Mutating a minibinder against a Copia-like N-terminal domain protein

The binder covered a surface made of a proline-containing loop, the face of a neighbouring helix, and a hydrophobic patch where a shorter helix runs into another loop. This surface belongs to a retrotransposon Copia-like N-terminal domain-containing protein from the mimosoid clade. All structures and binding changes described here were computed, and none was measured at the bench.

Target sequence: MASDSTSAQTQQTSTQTQPTTSPSIASAIPIPSTDLSSPYYIHPNENPALVLVAPPLDGQNYHGWARAMRMALLSKNKLQFVDGSLLPPPSSDPIFPIWQRCNNLVQGWLMRSISPTIAMSILWFDTAHEIWNDLRSRFS

Starting binder, 72 residues: SDREELLRRIRRYAREAGYSEEEAAKLLKFIMGLKDVAADIPDPEGRQEGIDASIELAQQYTEVAKAEKAAQ

The binder met the target mainly through its second and third helices. Each mutant was built on the template, meaning the best design so far, and compared with it. Mutations always refer to binder residues.

In the Val37 to Phe mutant, the predicted interaction with the target was weakened. Val37, on helix 2, lay against target Pro48, Arg101 and Leu105. The ring kept these partners and reached target Ile42, but binder Ala38 and Asp40 lost close contacts, suggesting that it was too bulky for the site.

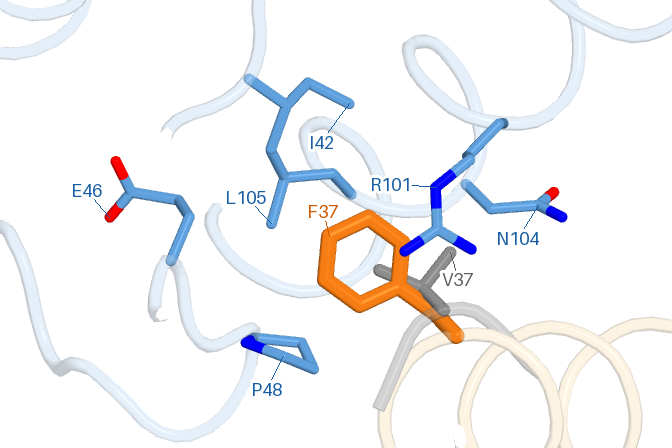
Val37 to Phe near target Ile42, Pro48, Arg101 and Leu105, with the old side chain gray, the new one orange and target residues blue. Each close-up shows one of several predicted models, with close polar atoms joined by dashes; only those that persist from model to model count as bonds in the text.

In silico, the affinity of the Val64 to Trp mutant declined relative to the template. On helix 3, valine touched target Met120. Tryptophan added target Pro116, but binder Gln60 lost that same proline, so the large ring may only have displaced an existing contact.

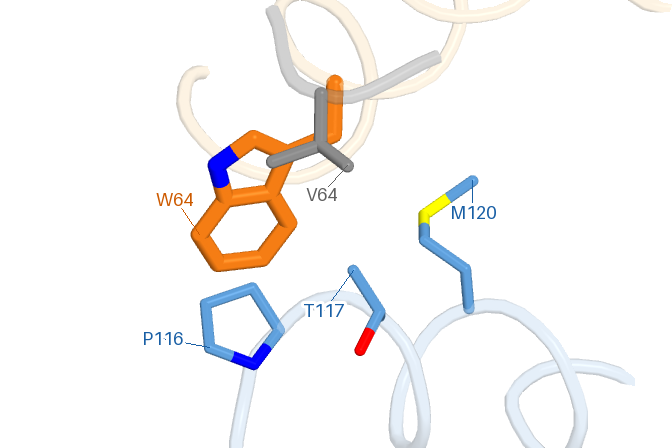
Val64 to Trp beside target Pro116, Thr117 and Met120.

Swapped into the template together, Leu27 to Phe, Leu28 to Ala and Asp40 to Glu severely impaired predicted binding. All lay on helix 2. Phe27 added target Met120 to the existing Leu123 contact, position 28 had no lasting target partner, and Glu40 kept the salt bridge to target Arg101. Binder Lys26 lost its salt bridge to target Asp126, but no single mutation could be blamed.

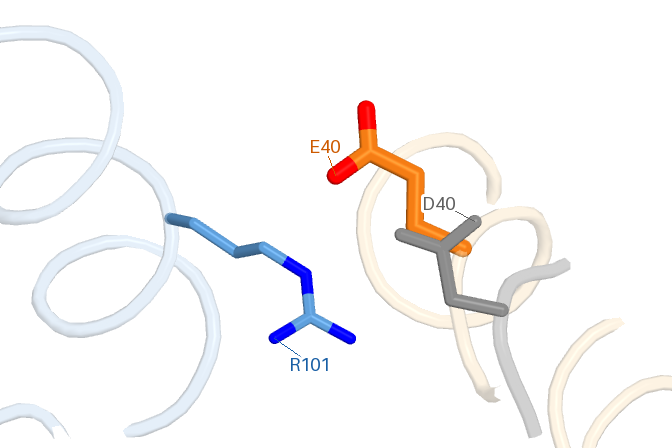
Asp40 to Glu beside target Arg101.

With Leu27 to Ala alone, the modelled interaction was weakened. Alanine still touched target Leu123, while binder Lys29 lost its salt bridge to target Asp126. The contacts gave no clear explanation, though a methyl group would bury less hydrophobic surface than leucine.

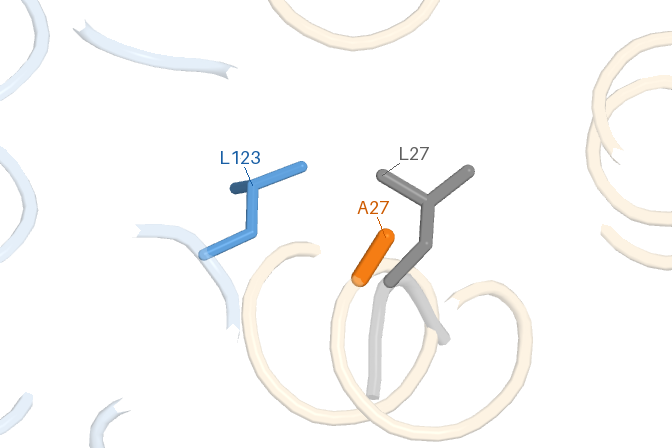
Leu27 to Ala beside target Leu123.

The computed affinity of the Lys26 to Arg, Leu27 to Ile and Tyr61 to His mutant fell below the template's. Arg26 kept the links to target Trp124 and Asp126, and Ile27 stayed on target Leu123. On helix 3, Tyr61 had covered target Met111, Ala119, Met120 and Leu123, and histidine gave up Met111. A smaller, more polar ring may suit this greasy patch less well, although it was not tried alone.

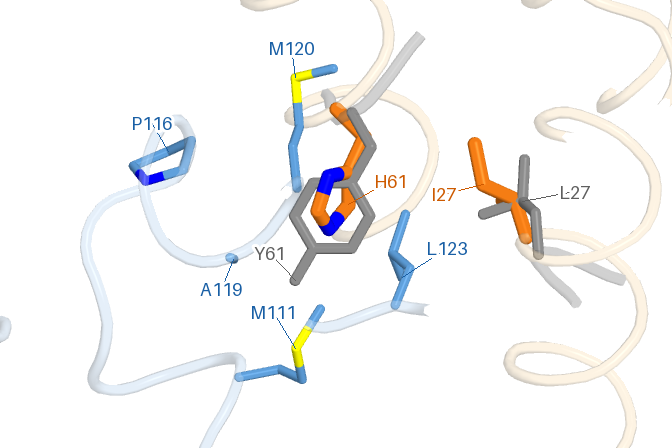
Tyr61 to His and Leu27 to Ile near target Met111, Ala119, Met120 and Leu123.

Introduced into the template, Val37 to Ile boosted predicted binding. Isoleucine kept target Pro48, Arg101 and Leu105 and added Asn104, while binder Leu34 gained target Pro48. One extra carbon probably filled the site without the crowding of a phenylalanine. This mutant became the template.

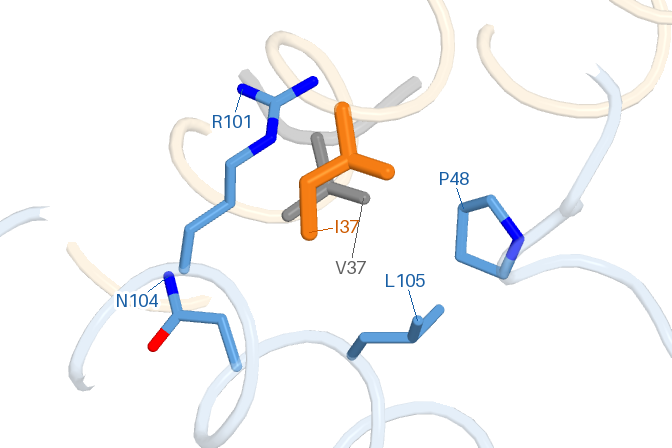
Val37 to Ile among target Pro48, Arg101, Asn104 and Leu105.

In the Ile37 to Val, Ala53 to Phe and Glu68 to Arg mutant, the predicted interaction was greatly weakened. Returning to valine gave up target Asn104 and Leu105. On helix 3, Phe53 reached past target Ala49 to Pro48 and Arg112, which binder Leu34 and Leu57 respectively lost. Position 68 only grazed the target with either side chain. The reversion probably cost something, and the ring may have crowded its neighbours.

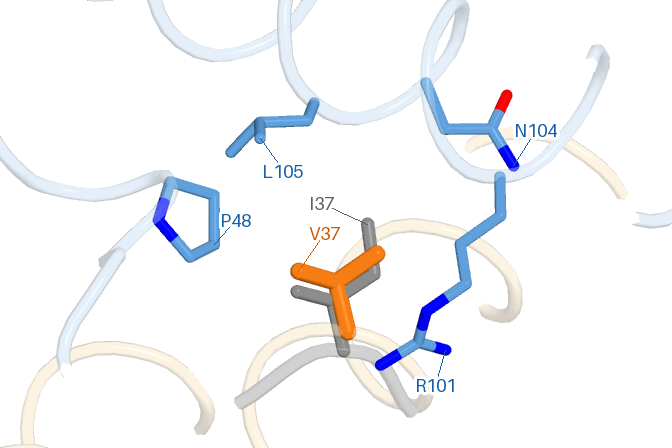
Ile37 to Val near target Pro48, Arg101, Asn104 and Leu105.

In silico, affinity declined with Gly33 to Asp. The helix 2 glycine had only brushed target Asn104, and aspartate formed a hydrogen bond to it. However, binder Ile37 lost that asparagine, and binder Leu27 and Phe30 lost target Leu123. The new bond apparently did not repay the disturbed packing.

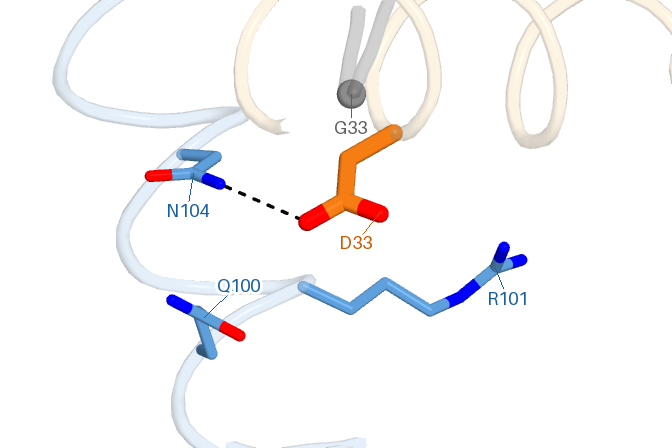
Gly33 to Asp near target Gln100, Arg101 and Asn104.

Combined in the template, Tyr13 to Phe, Phe30 to Arg and Val64 to Ile sharply reduced predicted binding. Position 13, on helix 1, stayed off the interface, and Ile64 added target Pro116 to Met120. On helix 2, Phe30 had rested on target Gln107, Gly108, Met111 and Leu123. Arginine traded this packing for hydrogen bonds, including ones to target Gln107 and the backbone of Leu123 and Phe125. This mutant could not separate the effects.

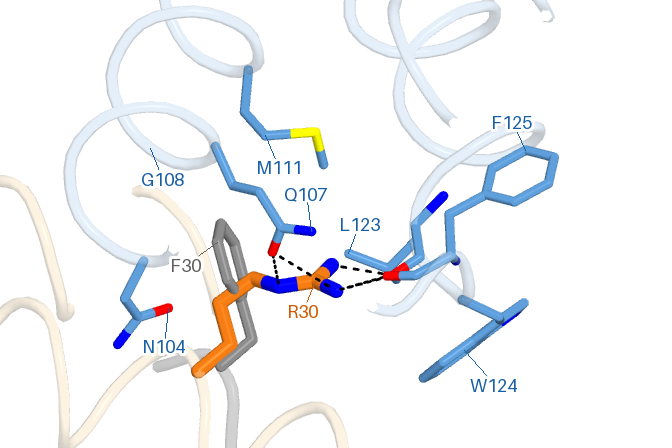
Phe30 to Arg near target Gln107, Gly108, Met111, Leu123 and Phe125.

In the Leu34 to Val mutant, the modelled interaction was much weaker. Leucine reached from helix 2 to target Pro48, Asn104 and Gly108, whereas valine touched only Pro48. Glycine leaves an opening on a helix face, and the shorter side chain probably could not fill it.

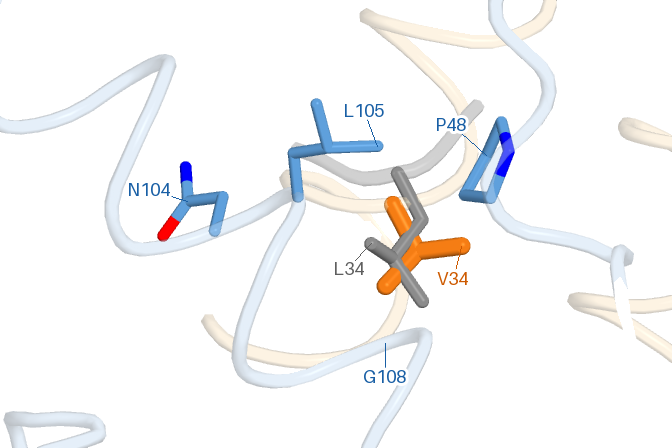
Leu34 to Val near target Pro48, Asn104, Leu105 and Gly108.

The computed affinity of Phe30 to Arg on its own declined, though less than in the earlier combination. Arginine again hydrogen-bonded to target Gln107 and the backbone of Leu123 and Phe125. It kept contact with target Met111 and Leu123 but left Gly108. Burying a charge probably cost more than these bonds returned.

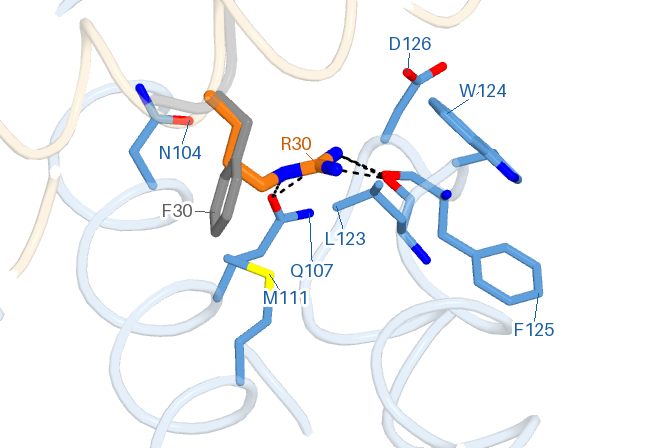
Phe30 to Arg near target Gln107, Met111, Leu123 and Phe125.

Swapped into the template, Tyr19 to Trp, Lys26 to Trp and Pro42 to Met enhanced predicted binding. Trp19, in the first loop, added target Leu123 to its Trp124 contact. Trp26 lay against the same pair, giving up lysine's backbone hydrogen bond to target Trp124 and salt bridge to Asp126. In the second loop, proline had touched target Pro44 and Asn45, while methionine stretched along Pro44, Glu46, Asn47 and Pro48. Binder Asp43 gained a backbone hydrogen bond to target Pro44, although binder Phe30 lost target Met111 and Leu123. Broader burial at both ends of the site may explain the gain, but no mutation was isolated. All three were carried into the new template.

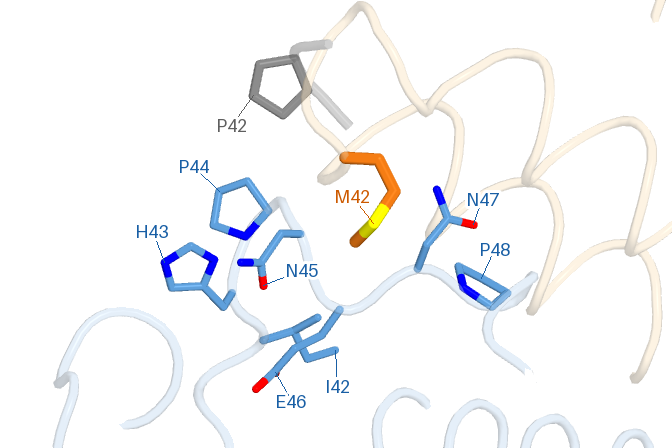
Pro42 to Met along target Pro44 to Pro48, with the old binder laid onto the new pose.

In the Leu57 to Phe mutant, the predicted interaction was severely weakened. Leucine on helix 3 touched target Arg112, and the ring added Gly108 and Met111. Farther away, binder Ile41 lost target Ile42 and Arg101, and binder Met42 lost target Glu46. The ring may have acted as a wedge near the centre of the interface.

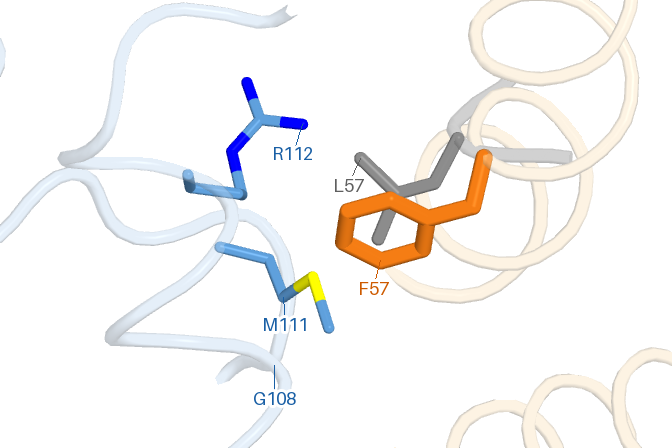
Leu57 to Phe against target Gly108, Met111 and Arg112.

In silico, the affinity of the Asp43 to Asn mutant was on par with the template. Both loop residues touched target Pro44 and made the same backbone-to-backbone hydrogen bond, so the charge seemed to matter little. The template kept aspartate.

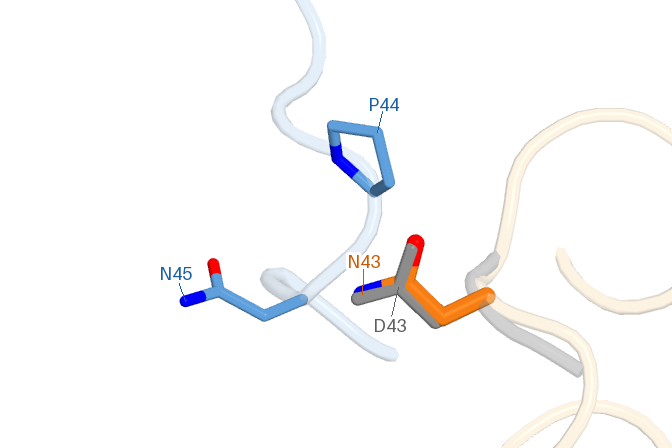
Asp43 to Asn beside target Pro44 and Asn45.

Placed in the template together, Trp26 to Arg, Phe30 to Arg and Ala53 to Phe greatly impaired predicted binding. Both arginines exchanged aromatic packing for polar links, Arg26 to target Trp124 and Asp126, and Arg30 to target Gln107, Leu123 and Phe125. Phe53 again spread from target Ala49 to Pro48 and Arg112, and the binder shifted on the target. Arg30 probably contributed, given its earlier result alone.

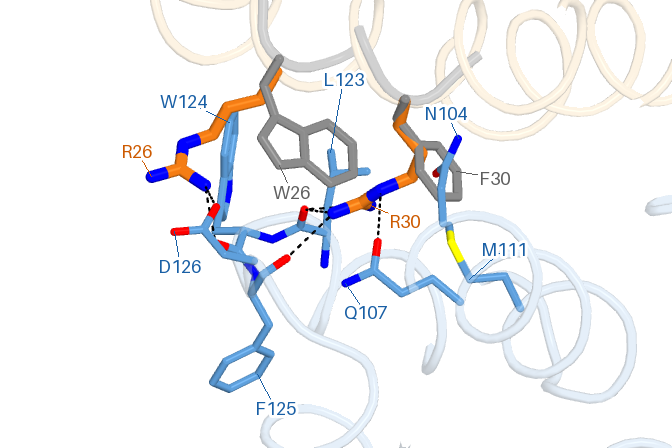
Phe30 to Arg and Trp26 to Arg near target Gln107, Leu123, Trp124, Phe125 and Asp126.

In the Ser54 to Asn mutant, the modelled interaction was drastically weakened. Serine on helix 3 had only skimmed target Pro48, and the mutant could not be placed reliably on the target. There may be little room here, but no new contacts were available to confirm this.

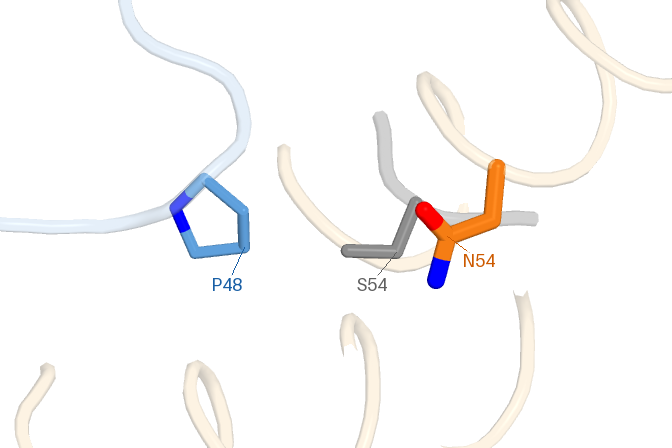
Ser54 to Asn near target Pro48.

The computed affinity of the Ile37 to Asn, Asp43 to Glu and Ser54 to Lys mutant fell far below the template's. Its binding position was also uncertain. The old residues had faced target Pro48, Arg101 and Leu105 (Ile37), Pro44 (Asp43) and Pro48 (Ser54). A polar group at 37 and a long one at 54 were both plausible causes.

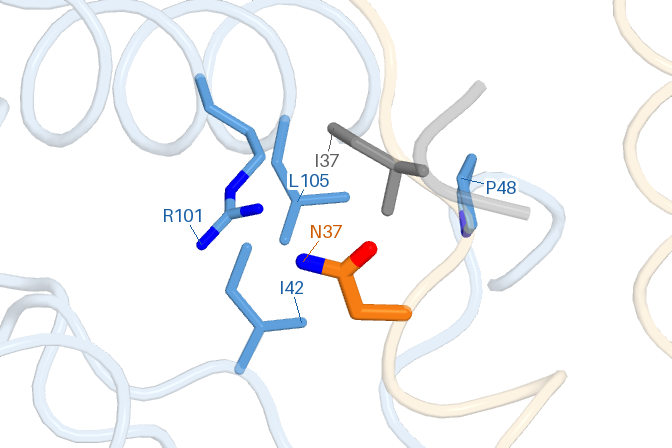
Ile37 to Asn near target Ile42, Pro48, Arg101 and Leu105, with the mutant laid onto the earlier design's pose.

Swapped into the template, Leu34 to Ile, Ile41 to Val and Gly46 to Asn strongly impaired predicted binding. Ile34 kept target Pro48 but lost Asn104 and Gly108, as valine had, hinting that branching next to the backbone fits poorly here. Val41, on helix 2, kept target Ile42 but lost Arg101. On helix 3, Asn46 replaced glycine's backbone hydrogen bond to target Asn47 with a bond to the Asn45 backbone. Their separate costs remained unknown.

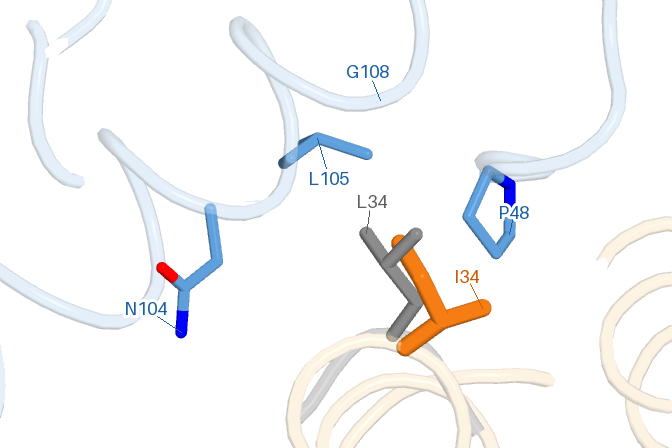
Leu34 to Ile near target Pro48, Asn104, Leu105 and Gly108.

The best design overall carried Tyr19 to Trp, Lys26 to Trp, Val37 to Ile and Pro42 to Met. It was predicted to bind better than the start, with a confidently modelled interface.

Final binder: SDREELLRRIRRYAREAGWSEEEAAWLLKFIMGLKDIAADIMDPEGRQEGIDASIELAQQYTEVAKAEKAAQ

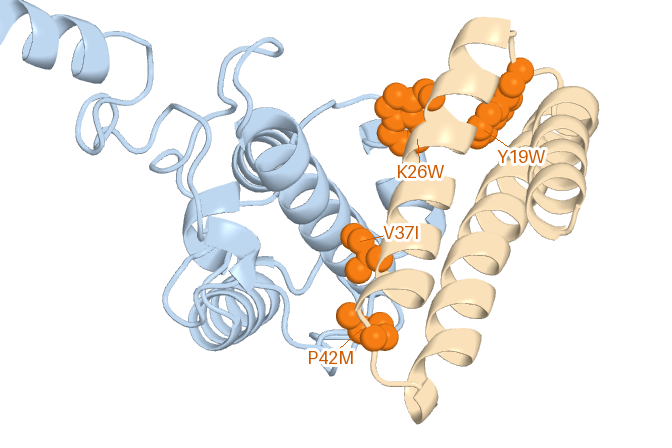
The final complex, with the target pale blue, the binder pale orange and the side chains that differ from the start as orange spheres.

The predictions favored a closely fitted, largely hydrophobic core of binder residues: Phe30 over target Gln107 and Gly108, Leu34 reaching Asn104 and Gly108, Ile37 between Pro48 and Leu105, and Leu57 against Arg112. Binder Tyr61 and Val64 covered the patch around target Met120. At the ends of the site, the favored combination put tryptophans at binder positions 19 and 26 against target Leu123 and Trp124, and methionine at 42 along the target loop. Binder position 43 accepted either aspartate or asparagine.

The predictions argued against aromatic rings at binder positions 37, 57 and 64, and possibly 53. They also disfavored shortening Leu27 or Leu34, putting a charge at 30 or 33, and enlarging Ser54. Extra contacts or hydrogen bonds were generally of little help when they displaced packing that was already there.